Scientist: The target is a leucine-rich repeat protein from Bacteroides acidifaciens: MPLGIFQQCQNLTTVTLGSDCESLSDYCFDGCPLQHIYVKAVIPPVCQSNTFSGTENIFADCMLHVPVESLPIYRNHPTWKQFQHIKMSEATGI

The starting nanobody, numbered sequentially along its chain, is: EVQLVESGGGLVEAGGSLRLSCVASGLGSRAVIMAWFRQVPGQEREFVSHITVRDGAAYYADSVKGRFTISRDNAKNAMYLQMNELKPDDTAVYYCAALLRIRASAGGGSYKWFWGQGTQVTVSS

This is the structural model for those sequences.
């Protein structure tokens, strides 16, 4: 299994996780300078201990965008709550 | 139609325990999250705990972790909140809530929270 589906993506600053995303592997963002993560899943994806390892300052610097219905769920999730910036996604419909 | 009915609230001394119950009807297979929230007058509704229906995983707000336990009985369509080591700060109206998938479409589904009427929990010092 490849470690980190986005590993070593030096130009990747924005990622969208689809609505049927159920889990994230260890190091899946390793080396990626993420500034925005859009999570369309209503249920927070299950994370591993090292899902966000290799991402310098991601919790302080990256904006997490979550579905409006699950904002309180993400803000209280043991892993996802570590993001200092969590906001509701706008419906993009288009 | 969807109904959520809480029970088990009351007055208890600090350090005591209560068990809240929520009996749900009309959920079918649409529920994705079952949860407890609480509200103090003049404040916004606060997350307490939830169960993800798919896998039974339980999650807790930091303020209640280790003291509260959420559980679910699928056969009875019931959810429970065991509240131990209660503190005056736990005084609130407790709401049972369910997040339901209400529409399937080609681009995905819509989701809506359904709420019970609430049950008062009062913890005296």
């Amino acid at each position: 299994m490849p470690l980190g589906i986005f590993q070593q993506c030096q130009n990747l600053t924005t990622v969208t996780l689809g609505s049927d995303c159920e889990s994230l592997s260890d190091y899946c963002f390793d080396g990626c300078p993420l500034q925005h993560i859009y999570v369309k899943a209503v249920i927070p994806p299950v994370c591993q201990s090292n899902t966000f390892s290799g991402t310098e300052n991601i919790f302080a610097d990256c904006m997490l965008h979550v579905p409006v219905e699950s904002l309180p769920i993400y803000r209280n999730h043991p892993t996802w709550k570590q993001f200092q910036h969590i906001k509701m996604s706008e419906a993009t419909g288009i | 139609e969807v109904q959520l009915v809480e029970s088990g609230g009351g007055l208890v001394e600090a350090g005591g325990s209560l068990r809240l119950s929520c009996v749900a009807s009309g959920l079918g297979s649409r529920a994705v999250i079952m949860a407890w929230f609480r509200q103090v007058p003049g404040q916004e509704r606060e997350f307490v705990s939830h169960i993800t229906v798919r896998d039974g995983a339980a999650y807790y707000a930091d303020s209640v972790k280790g003291r509260f336990t959420i559980s679910r009985d699928n056969a009875k369509n019931a959810m429970y909140l065991q509240m131990n080591e209660l503190k005056p700060d736990d005084t609130a109206v407790y709401y049972c809530a369910a997040l339901l998938r209400i529409r399937a479409s080609a681009g995905g589904g819509s989701y809506k929270w359904f709420w019970g009427q609430g049950t008062q929990v009062t913890v005296s010092s």

Colleague: Every structure and binding outcome here is predicted, not measured.

Scientist: Take Y59N with L99F. The binder's Y59, in CDR2, rests on target H77 and P78, while L99, in CDR3, grazes target V42 and E69.

Colleague: The modelled interaction gets much weaker, with no reliable pose. Losing a ring at 59 or crowding 99 could each be responsible.

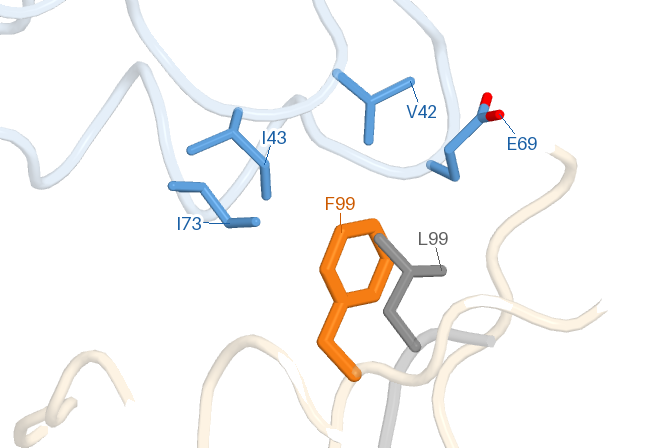
L99F near target V42, I43, E69 and I73, with the old side chain gray, the new one orange and target residues blue. Here and below, any dashes link polar atoms that lie close in one sampled model; the text counts only contacts that most of the models share.

Scientist: What about I33V and Y111T? I33, in CDR1, lies against target I43 and I73, and Y111, in CDR3, against target V42 and E69.

Colleague: That pair is predicted to be severely damaging. The binder has no convincing placement, so neither change can be singled out.

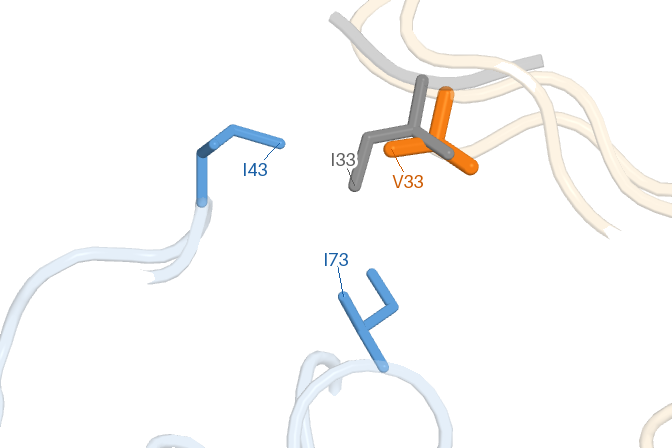
I33V with target I43 and I73.

Scientist: And T52V with R54Q, in CDR2? T52 touches target I43, and R54 makes a salt bridge with target E22.

Colleague: The modelled interaction weakens, and the pose is uncertain. Glutamine lacks the charge for that bridge, but the cause is unresolved.

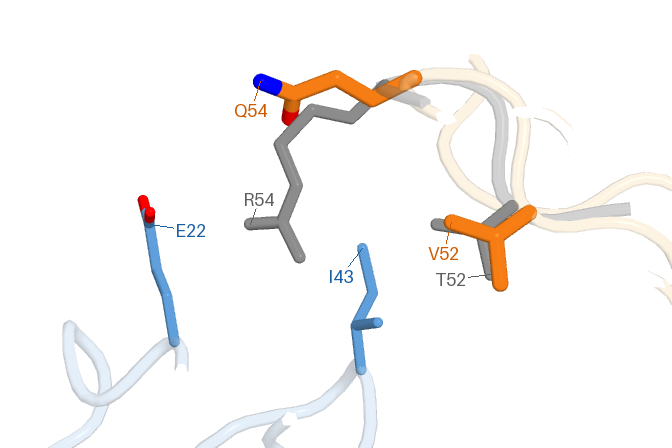
R54Q and T52V with target E22 and I43.

Scientist: Suppose T52V comes with H50V, where the CDR2 histidine meets target I73?

Colleague: The modelled interaction gets stronger, making this the parent. V50 contacts target I73 and V52 target I43, plausibly suiting those greasy side chains better than polar residues do. The binder's Y59 also gains a hydrogen bond to target H77.

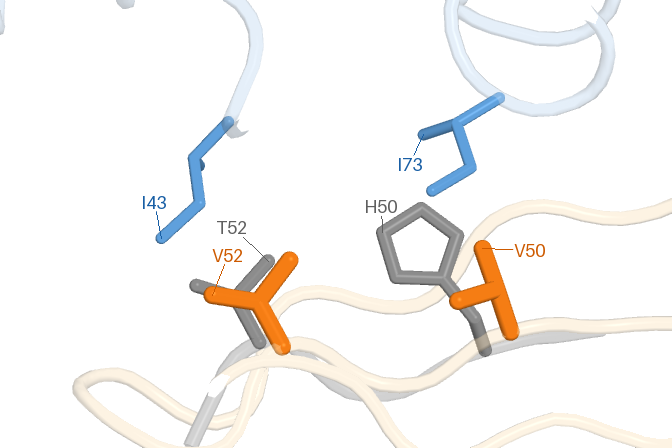
H50V and T52V with target I43 and I73.

Scientist: How do M34L in CDR1 and S110R in CDR3 fare? Neither old residue has a lasting target contact.

Colleague: They are predicted to be advantageous, and both carry forward. Neither new residue holds a contact either, and the binder's V50 loses target I73, so the contacts don't explain it.

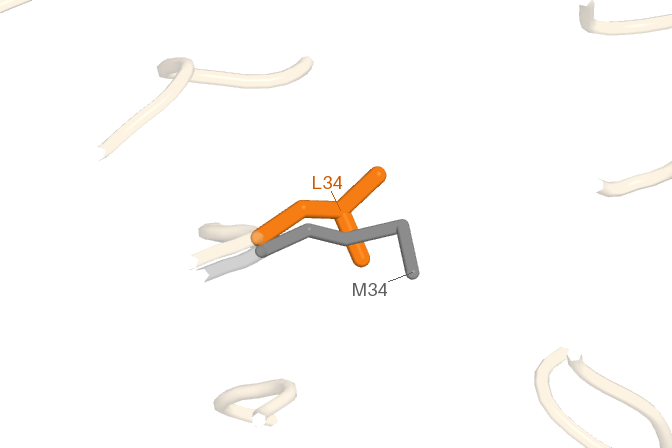
M34L, with no target residue close enough to draw.

Scientist: Then I33A alone, at the isoleucine touching target I43 and I73?

Colleague: The modelled interaction strengthens, giving a new parent. A33 only brushes those residues, but the binder's V32 now reaches target I43 and V50 regains target I73, although Y59's hydrogen bond goes. Less bulk probably lets the neighbors settle closer.

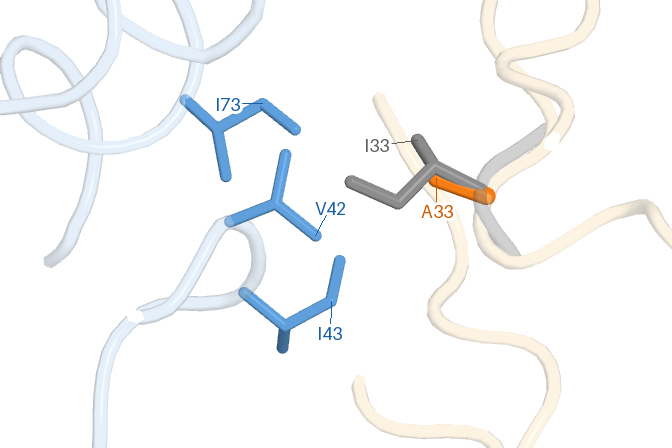
I33A with target V42, I43 and I73.

Scientist: What of V32P and R103S? V32, in CDR1, leans on target I43, while R103, in CDR3, has no persistent partner.

Colleague: They are predicted to be tolerated, without gain, so the parent stays. Proline keeps the I43 contact, presumably being similarly small and nonpolar, and S103 stays free of the target.

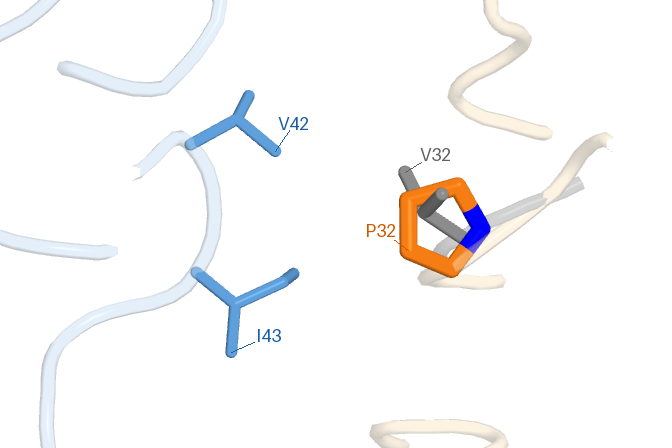
V32P with target V42 and I43.

Scientist: Consider V52A and L99Q. V52 presses on target I43, and L99 skims target V42, E69 and I73.

Colleague: The modelled interaction is far weaker, without a trustworthy pose. Both changes reduce nonpolar surface facing a largely hydrophobic patch, which may be why.

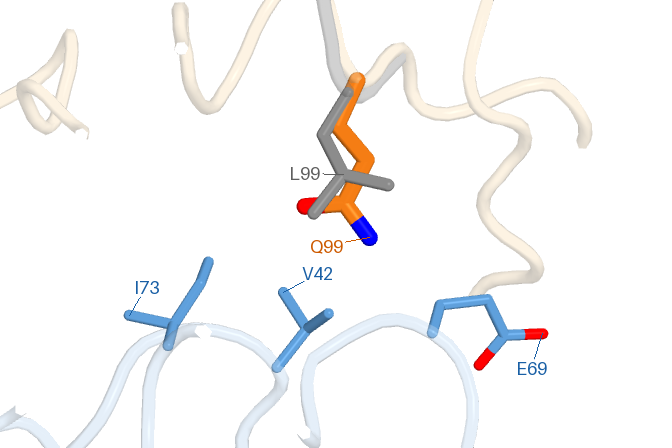
L99Q laid onto the parent's pose, with target V42, E69 and I73.

Scientist: And R54F with Y59N? R54 lies along target E22 and I43, and Y59 covers target H77 and P78.

Colleague: The prediction is that they are damaging. F54 finds no stable contact, and N59 only grazes target N76, H77 and P78. Asparagine probably cannot replace the ring's broad surface, though R54F may contribute.

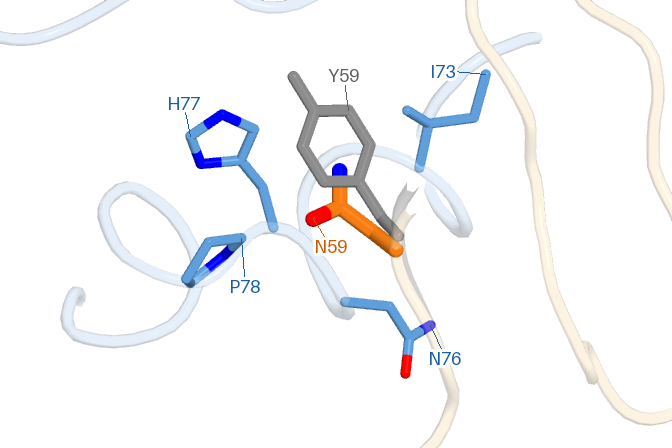
Y59N with target I73, N76, H77 and P78.

Scientist: What happens with D55F and L99Y? D55, in CDR2, just reaches target V46, and L99 lightly touches target V42, E69 and I73.

Colleague: The modelled interaction gets much weaker. F55 meets target E22, S23 and V46, and Y99 target V42 and I43, but the pose shifts. The binder's F37, V50 and R54 lose target P72, I73 and E22 respectively. The added rings may pry established contacts apart.

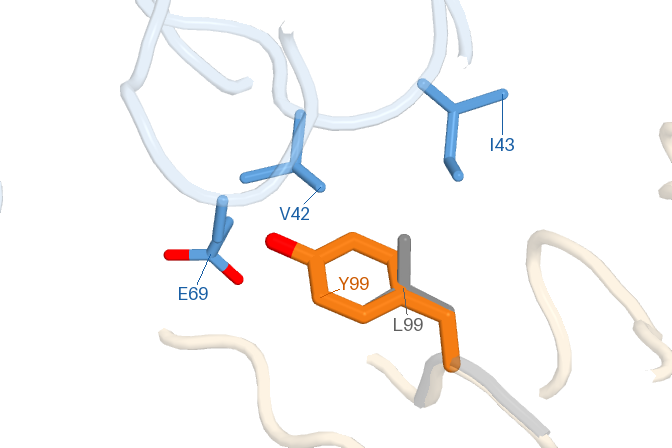
L99Y with target V42, I43 and E69, the old binder laid onto the new pose.

Scientist: Now pair V32P, at the target I43 contact, with G109S, where the CDR3 glycine has no regular partner.

Colleague: The modelled interaction is essentially unchanged, and the parent stands. P32 again holds target I43, while S109 merely brushes target G93, probably too lightly to matter.

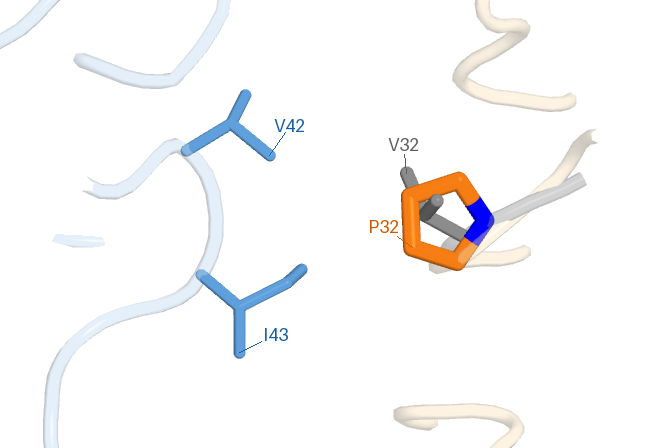
V32P with target V42 and I43.

Scientist: How about R54S and Y111F? R54 contacts target E22 and I43, and Y111 target V42 and E69.

Colleague: Both are predicted to be tolerated together, though not kept. S54 loses its contacts, and F111 retains only target V42. The arginine therefore looks dispensable in this parent.

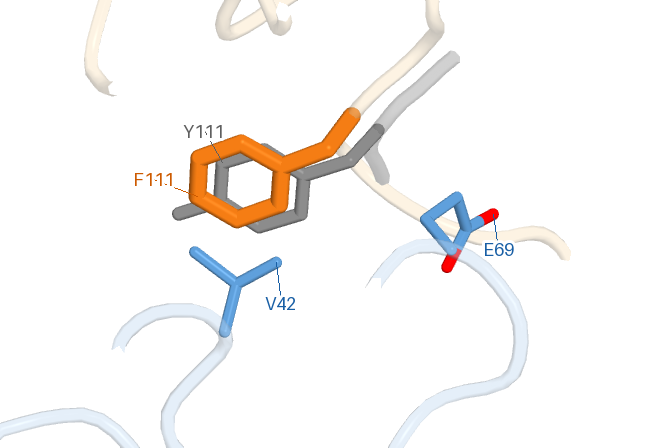
Y111F with target V42 and E69.

Scientist: And Y111F alone, removing the hydroxyl from the ring against target V42 and E69?

Colleague: The modelled interaction holds level, so the parent remains. F111 keeps target V42 but not E69, and the binder's Y59 regains its hydrogen bond to target H77. The hydroxyl apparently adds little.

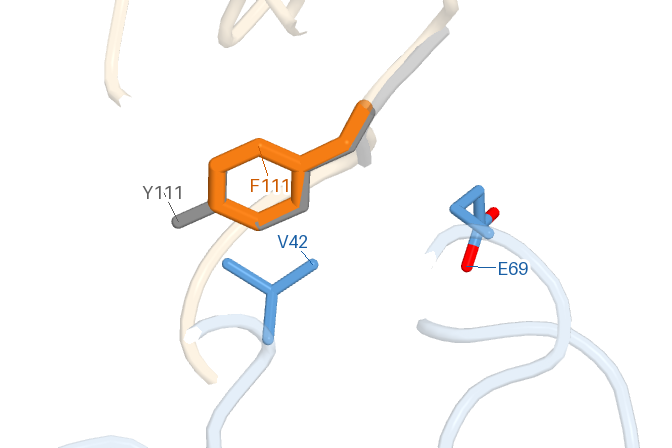
Y111F with target V42 and E69.

Scientist: What if Y111V accompanies G107A, whose CDR3 glycine grazes target S19?

Colleague: That is predicted to be tolerated, leaving the parent in place. V111 touches both of tyrosine's partners, target V42 and E69, and A107's backbone hydrogen-bonds to target S19. A ring seems optional at 111, at least in this pairing.

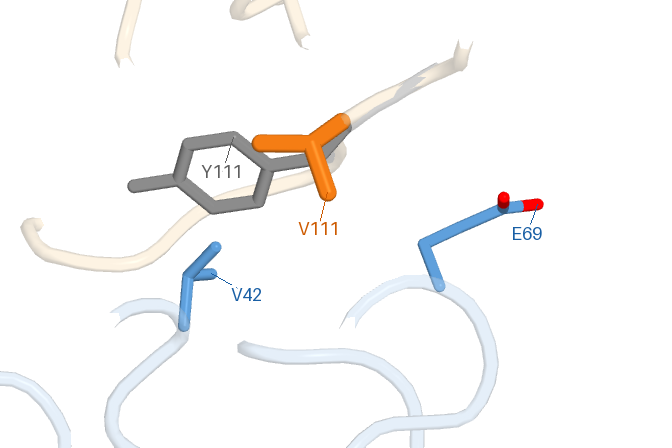
Y111V with target V42 and E69.

Scientist: Take R110Q, where the arginine only glances off target T92.

Colleague: The modelled interaction stays about the same, as does the parent. Q110 makes no lasting contact, suggesting that positive charge here is unnecessary.

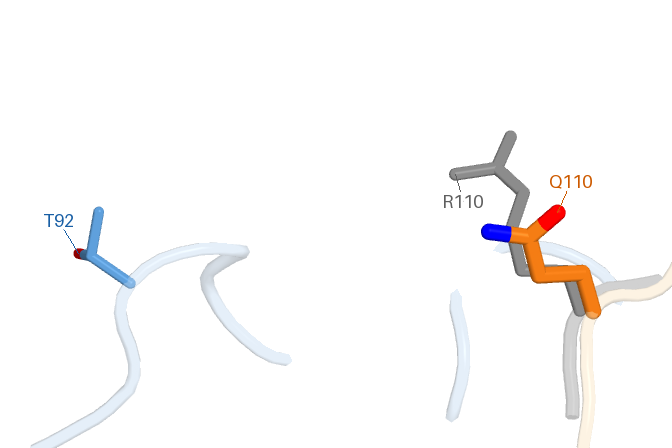
R110Q with target T92.

Scientist: And R110T with W113N? Besides R110's light touch on target T92, W113 in CDR3 covers target I73 and hydrogen-bonds to the backbone of target E69.

Colleague: They are predicted to be heavily damaging. N113 keeps the hydrogen bond but loses I73, and T110 has no firm contact. Since 110 accepts glutamine, losing tryptophan's broad nonpolar face is the likelier cause.

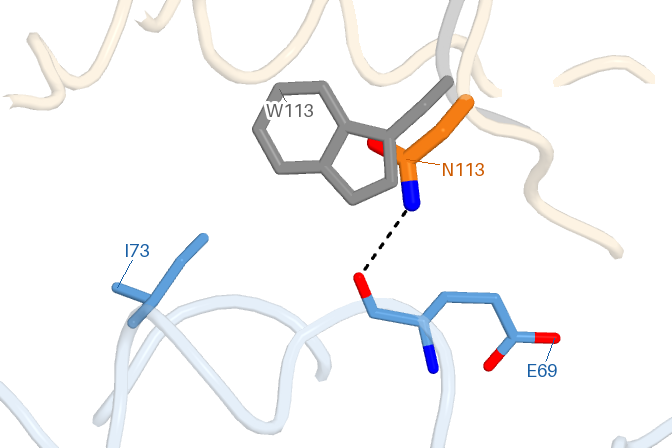
W113N with target E69 and I73.

Scientist: What about A33R and G107S? A33 sits lightly by target I43 and I73, and G107 by target S19.

Colleague: The modelled interaction gets far weaker, and no dependable pose emerges. A long, charged side chain probably fits poorly between two isoleucines, though G107S is not tested separately.

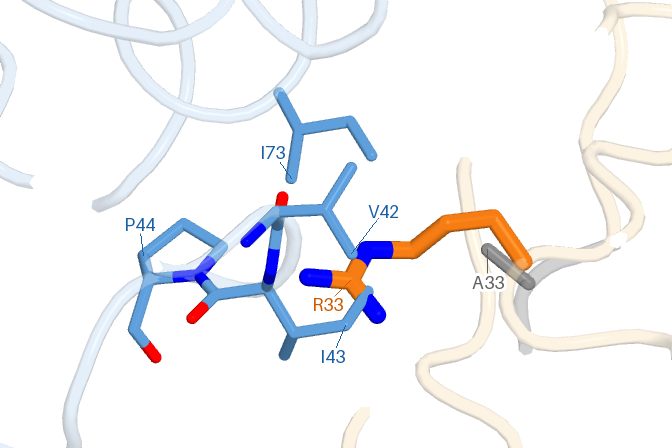
A33R laid onto the parent's pose, with target V42, I43, P44 and I73.

Scientist: Which design is best overall?

Colleague: The one carrying I33A, M34L, H50V, T52V and S110R. Its predicted interaction is far stronger than the starting design's, with a confidently modelled interface: EVQLVESGGGLVEAGGSLRLSCVASGLGSRAVALAWFRQVPGQEREFVSVIVVRDGAAYYADSVKGRFTISRDNAKNAMYLQMNELKPDDTAVYYCAALLRIRASAGGGRYKWFWGQGTQVTVSS

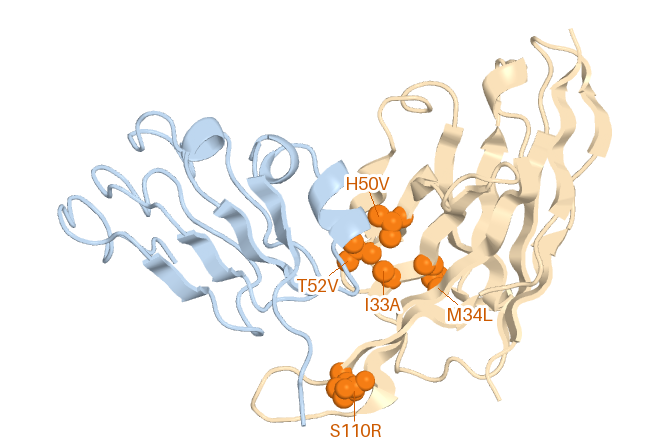
The final complex, target pale blue and binder pale orange, with side chains that differ from the start as orange spheres.

Scientist: So what does this target want from a binder?

Colleague: The predictions favor compact nonpolar side chains around target I43 and I73: valine at binder positions 50 and 52, valine or proline at 32, and alanine at 33. They favor W113 over target I73, where a hydrogen bond to E69 alone seems insufficient, and Y59 over target H77 and P78. In the framework, the binder's F37 and F47 rest on target P72, and D62 forms a salt bridge with target K81, though none of these is varied.

Binder position 111 accepts tyrosine, phenylalanine or valine against target V42, and 54 and 110 can do without their charge. The predictions argue against arginine at 33, asparagine at 59 or 113, and aromatic or polar replacements for L99, with the caution that each appears only alongside another change.